Side-chain replacements in a nanobody against a ribosomal protein acetyltransferase

The target is [ribosomal protein bS18]-alanine N-acetyltransferase from Actinomycetes.

Target sequence: MRRDDLPGVLALEHALFGGQAWSEAMLRAELDDTANRWYVLVEDEGGLAAYAGLAVLGDEAHVMTIGTAPGRQRQGIGRALLRALLAEAELREVRQTVLEVRVDNAAAIALYESEGFEQVAIRKRYYQPEDVDAAVMIRA

Starting nanobody, numbered sequentially along the chain: QVQLQESGGGLVQAGGSLRLSCAASGNPDVLDYIGWYRQAPGKEREFVAAIIGPNMRMYADSVKGRFTISRDNAKNTVYLQMNSLKPEDTAVYYCASLTSNYWGQGTQVTVSS

Predicted structure:
Amino acid sequence: MRRDDLPGVLALEHALFGGQAWSEAMLRAELDDTANRWYVLVEDEGGLAAYAGLAVLGDEAHVMTIGTAPGRQRQGIGRALLRALLAEAELREVRQTVLEVRVDNAAAIALYESEGFEQVAIRKRYYQPEDVDAAVMIRA
Amino acid sequence: QVQLQESGGGLVQAGGSLRLSCAASGNPDVLDYIGWYRQAPGKEREFVAAIIGPNMRMYADSVKGRFTISRDNAKNTVYLQMNSLKPEDTAVYYCASLTSNYWGQGTQVTVSS
């Protein structure tokens, strides 16, 4: 993912996450930290299908985002991106991988559990403005 | 059990092309989740390209537009077409299953100026 990809990525970010969407400034900051960040795109003949991002800080990785275009959901893209992020974390020799997810996102929680994540905490009212709790999940 | 074997490496001049092959055995579904990685001397292994399901592809920024990943289900083989090769593409290239921890043995690619 390069800065030139941001217009398309931001359009998807807003479509998928609404009020929880990352700003352009936040995404630019992520792309500028090339040592500690890994952001990727998935494309098909129709263009941008999905994107994902990983942060690696010391011996811990954090799944920052996984977004799939609305017309391309339920084709296994989310699982494949998650596995690509986990493979990158393994190459960087992290001790564990962490993420936050909306507690009302049963499909995403089920996906993370199937890939070896376990819920370890709740962060109350983490997601704004909807005031939704986050499940904190870890994969060792 | 899945087995992966790379072939097609060699010596090529800068600006040239090579096609790497990754032959898979054991499980035909593995072709939907094959990645290519490379390791240059003295460097860590890095991601190059991947097949993500039947119609989707992912590329590292350094190879996008020059490399194309594809598959042939009849031959249980994934290909990496490498065009416009540069000396910095010199590495051992590995194919790997993204669904499991299976890696091939690697094939050497050397790009001379």

All structures and outcomes here come from computation, not from experimental measurement.

Can you tell whether Ile52Val, in the binder's CDR2 loop, damages the interface?

Result: No, binding likely holds. Ile52 rests against the target's helical Ala80, and valine keeps that contact while also touching target Val42. A slightly smaller branched hydrophobic side chain seems to serve equally well. The starting design remains the reference, the best design so far, on which each mutant is built.

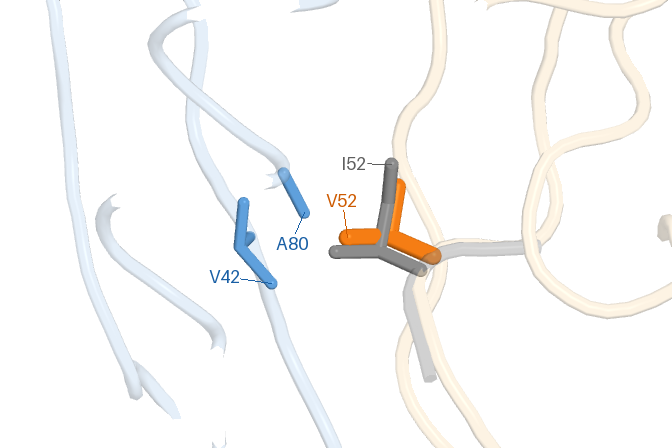
Ile52Val beside target Val42 and Ala80, with the old side chain gray, the new one orange and target residues blue. Dashes in these pictures mark polar contacts in a single prediction; only those that persist from model to model count as bonds in the text.

Up, down or flat: how does the binder's Ile52Glu replacement affect binding?

Result: Sharply down, in the prediction. The mutant cannot be placed reliably on the target, so its contacts are unknown. A carboxylate is probably costly to bury where isoleucine or valine meets the methyl group of target Ala80. Ile52 stays.

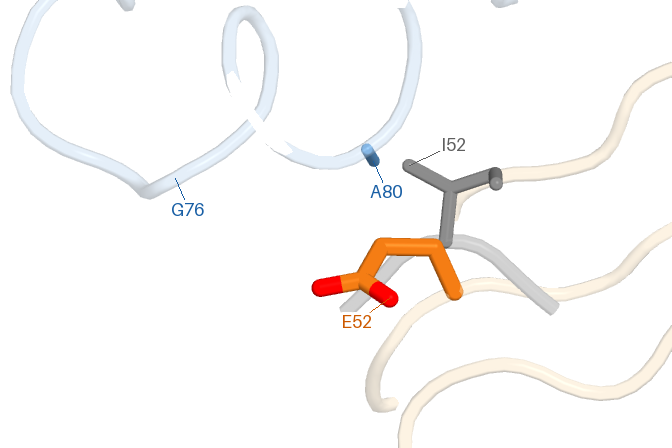
Ile52Glu with target Gly76 and Ala80.

Is the CDR2 mutant Met58Arg expected to keep, gain or lose binding?

Result: Likely to lose a great deal. The binder's Met58 lies against Val40 and Val42 on a target strand, whereas the arginine mutant has no dependable modelled position. These valines offer nothing to balance a positive charge, which may explain the loss. The reference is unchanged.

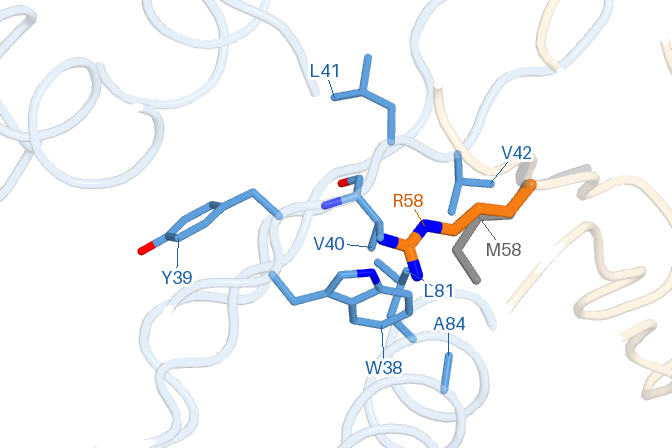
Met58Arg laid onto the earlier design's pose, near target Val40, Val42 and Leu81.

Should you expect Met56Val, in the binder's CDR2, to leave binding intact or change it?

Result: The prediction is a change for the worse. Valine touches target Val42 and Ile77 as methionine does, but the backbone hydrogen bond between binder Arg57 and target Glu43 disappears. Valine branches close to the main chain and may disturb this neighboring pairing. It is not carried forward.

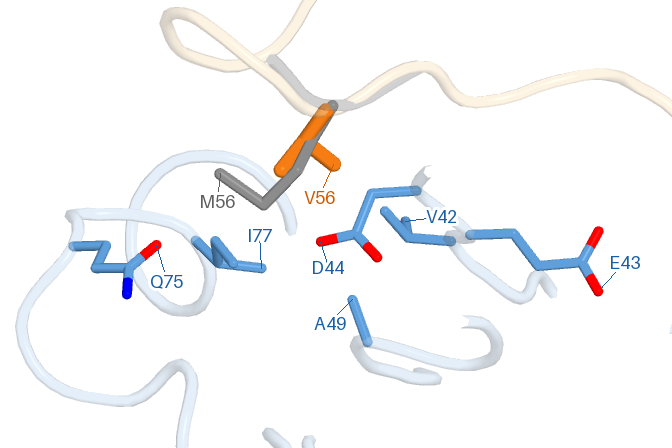
Met56Val with target Val42, Glu43 and Ile77.

Does Arg57Thr, at the binder's next CDR2 position, damage the interface?

Result: No, binding likely holds. Threonine preserves the hydrogen bond to target Glu43, plausibly because that bond uses only backbone atoms. Binder Trp103 loses contact with target Leu91 at no evident cost. Without a gain, the reference keeps Arg57.

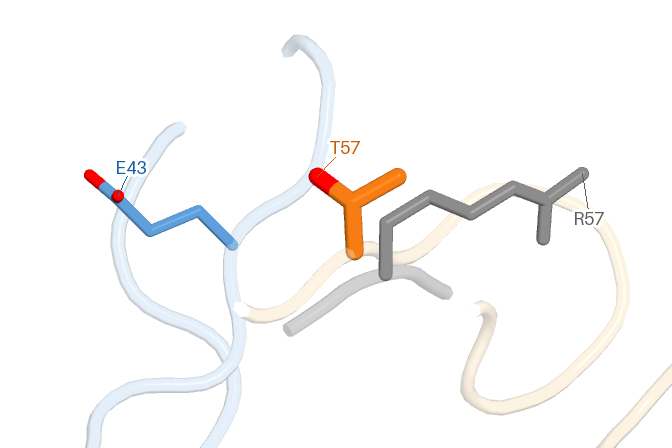
Arg57Thr beside target Glu43.

Does binding go up, go down or stay flat with the binder replacement Met58Ser?

Result: Predicted binding goes far down. No trustworthy arrangement of the complex emerges. Serine is small and polar, and presumably cannot cover target Val40 and Val42 as methionine does, so charge is not the only hazard here. Met58 is retained.

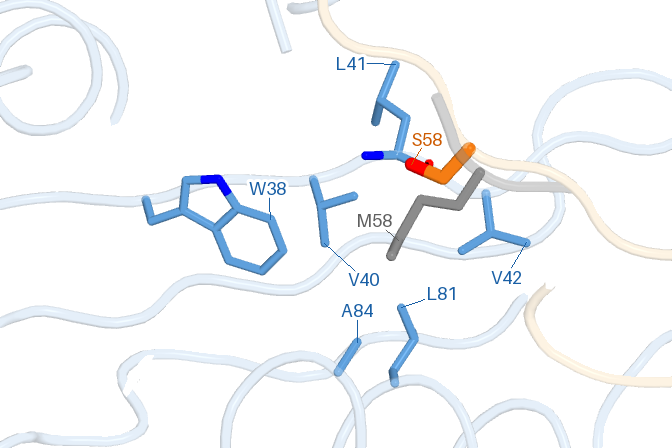
Met58Ser with target Val40, Val42 and Leu81.

Would you expect the binder to keep, gain or lose binding with Met58Leu?

Result: Likely to lose binding. Leucine maintains the contact with target Val40 but gives up Val42. Hydrophobic character alone appears insufficient, and methionine's flexible, unbranched chain may fit this surface better. The reference stands.

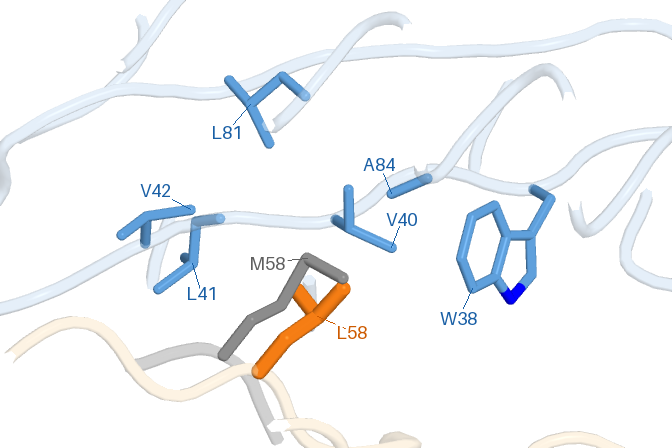
Met58Leu near target Trp38, Val40 and Val42.

Should Met56Leu in the binder leave binding intact, or change it?

Result: Change it for the better, according to the prediction. Leucine keeps methionine's contacts with target Val42 and Ile77 and adds one with Asp44 in a target loop. In CDR1, binder Tyr33 also gains contact with target Ala84. Branching farther from the backbone than in valine may let leucine fill this site without disturbing its neighbors. This mutant becomes the reference.

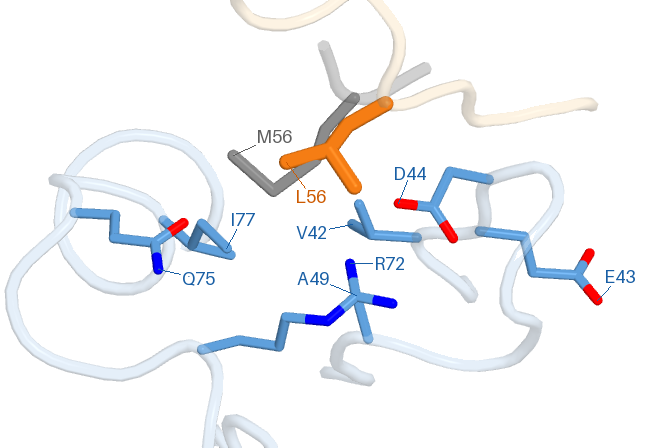
Met56Leu among target Val42, Asp44 and Ile77.

Can you tell whether Leu56Arg damages the interface between this new reference and the target?

Result: Yes, binding likely suffers badly. Arginine still touches target Val42 and Ile77, forms a salt bridge with Asp44 and hydrogen bonds to Gln75, but it approaches the target's positively charged Arg72. Elsewhere, binder Tyr33 loses target Ala84, and binder Met58 loses target Val42 and Leu81, both of which it touches in the reference. The lost packing may outweigh the new polar contacts in this setting. Leu56 stays.

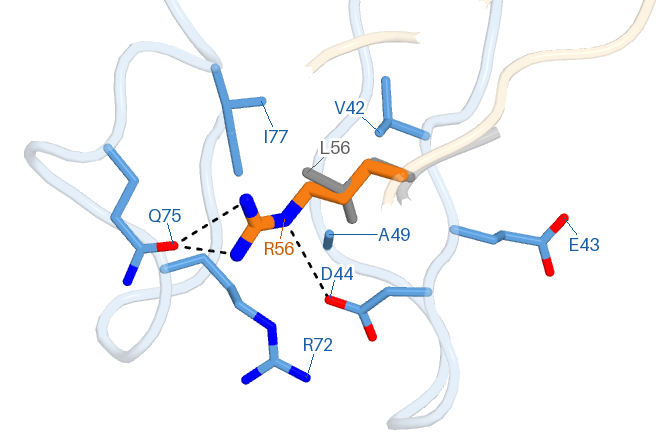
Leu56Arg with target Asp44, Arg72 and Gln75.

Up, down or flat: what does Met58Pro in the binder do to binding?

Result: Steeply down, as computed. Methionine spans target Val40, Val42 and Leu81, while the proline mutant's placement is uncertain. Proline's short ring probably cannot reach across this patch, and it may distort the backbone beside binder Arg57. The reference is unchanged.

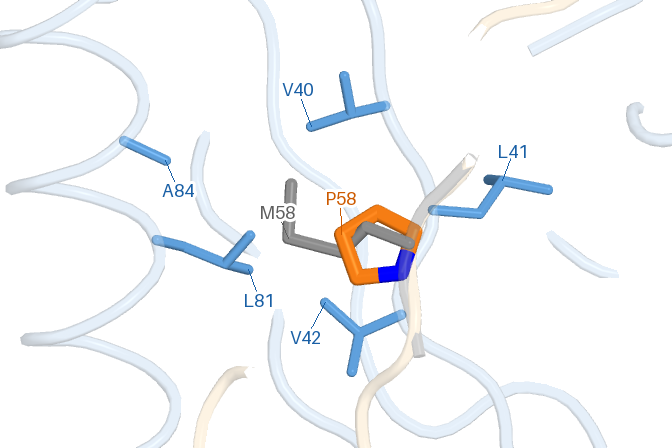
Met58Pro laid onto the earlier design's pose, with target Val40, Val42 and Leu81.

Is Thr99Gly, in the binder's CDR3, expected to keep, gain or lose binding?

Result: Likely to gain binding. Threonine and glycine alike only graze target Arg83, and binder Asp61 loses its packing against target Met1. These contacts do not explain the gain, though glycine might let the loop settle differently. The reference now carries Met56Leu/Thr99Gly.

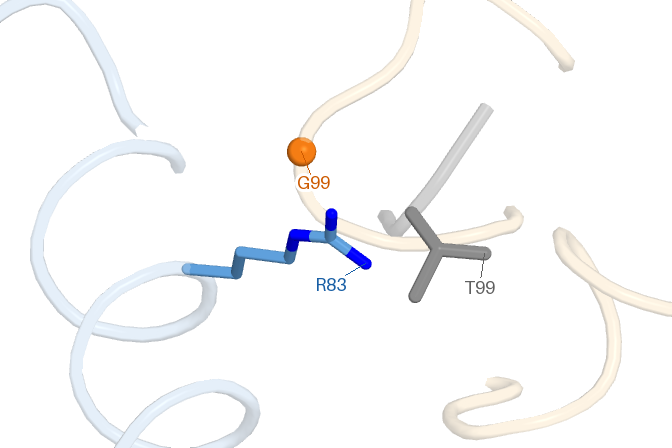
Thr99Gly near target Arg83, with the old binder laid onto the new pose.

With Gly99 in the binder, should you expect Met58Leu to leave binding intact or change it?

Result: Expect a large change for the worse. Leucine reaches target Val40 and Val42 this time, but misses Leu81. In both settings it covers less of the patch than methionine, which suggests a mismatch in shape. Met58 remains.

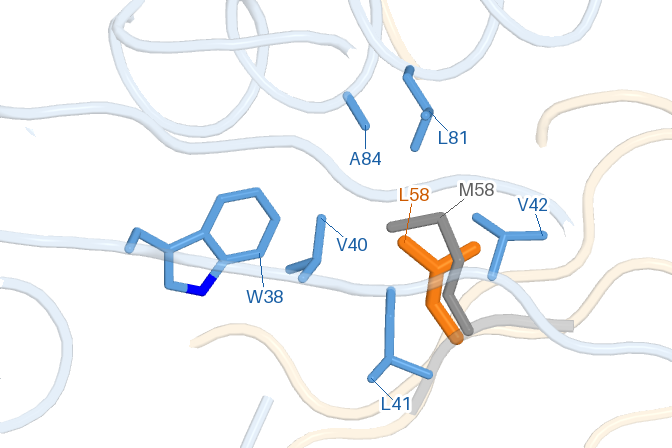
Met58Leu with target Val40, Val42 and Leu81.

Does Leu31Gly, in the binder's CDR1, harm the interface?

Result: No, binding likely holds. Neither residue makes a persistent contact with the target, so removing the side chain apparently takes nothing from the interface. The reference keeps Leu31.

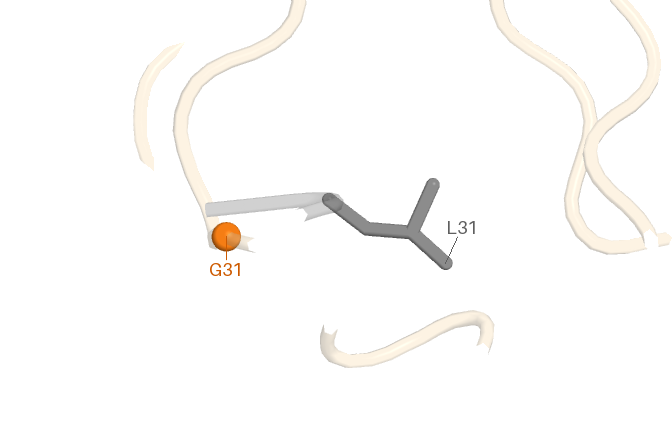
Leu31Gly, with no target residue close enough to be drawn.

Up, down or flat: how does Leu56Arg affect binding when the binder carries Gly99?

Result: Up, in the prediction. Arginine again keeps leucine's contacts with target Val42 and Ile77, makes a salt bridge with Asp44, hydrogen bonds to Gln75 and sits near Arg72. This time binder Tyr33 and Met58 lose no contacts, and binder Leu98 gains contacts with target Arg83 and Ala87.

The two Leu56Arg mutants differ only at position 99, so the benefit of arginine depends on that distant replacement. Perhaps a more flexible CDR3 lets the binder accommodate arginine while staying seated on the target helix. This mutant becomes the reference.

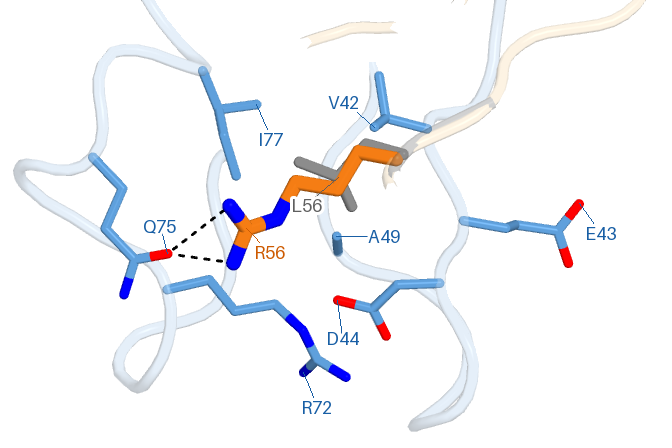
Leu56Arg among target Val42, Asp44, Arg72, Gln75 and Ile77.

Is the binder likely to keep, gain or lose binding with Met58Ile?

Result: Likely to lose heavily. The reference's Met58 touches target Val40, Val42 and Leu81, but no reliable complex is obtained with isoleucine. Although similar in size, isoleucine branches next to the backbone and probably cannot follow methionine's path. The replacement is dropped.

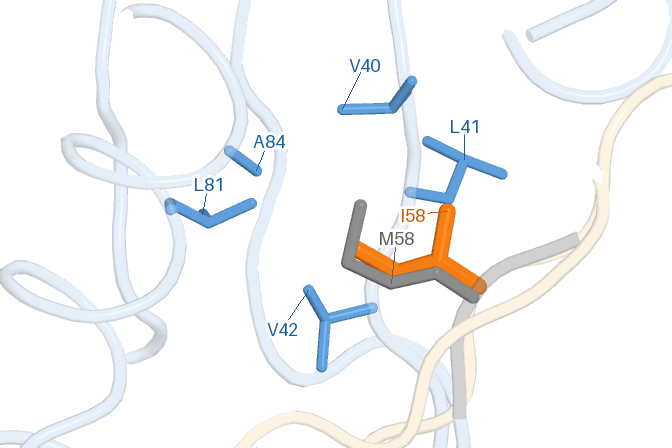
Met58Ile laid onto the earlier design's pose, near target Val40, Val42 and Leu81.

The best design overall is Met56Arg/Thr99Gly, which is predicted to bind far better than the starting nanobody and has a confidently modelled interface.

Final sequence: QVQLQESGGGLVQAGGSLRLSCAASGNPDVLDYIGWYRQAPGKEREFVAAIIGPNRRMYADSVKGRFTISRDNAKNTVYLQMNSLKPEDTAVYYCASLGSNYWGQGTQVTVSS

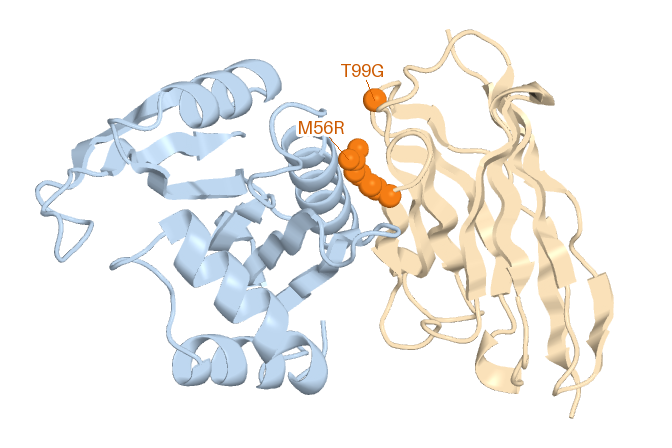
The whole final complex, with the target pale blue, the binder pale orange and the replacements Met56Arg/Thr99Gly as orange spheres.

The predictions favor a binder whose CDR2 covers the hydrophobic surface formed by the target's strand residues Val40 and Val42 and helix residues Ile77, Ala80 and Leu81. Binder position 58 favors methionine over every alternative tried, and position 52 suits isoleucine or valine. Position 56 benefits from leucine, or more from arginine when Gly99 is present, apparently because arginine combines nonpolar contact with polar bonds to target Asp44 and Gln75. Binder position 57 pairs with target Glu43 through its backbone and accepts arginine or threonine.

Around this core in the final model, binder Tyr33 and Leu98 lie against the target helix, and binder Asn55 hydrogen bonds to target Glu45. The binder's framework adds Tyr37 and Arg45 against target Leu91, Phe47 against Trp38, Asp61 at the target's N terminus and a salt bridge from Lys64 to Glu43. None of these supporting residues is tested by replacement. The predictions argue against glutamate at binder position 52, valine at 56, Arg56 alongside Thr99, and giving up Met58, even for leucine or isoleucine.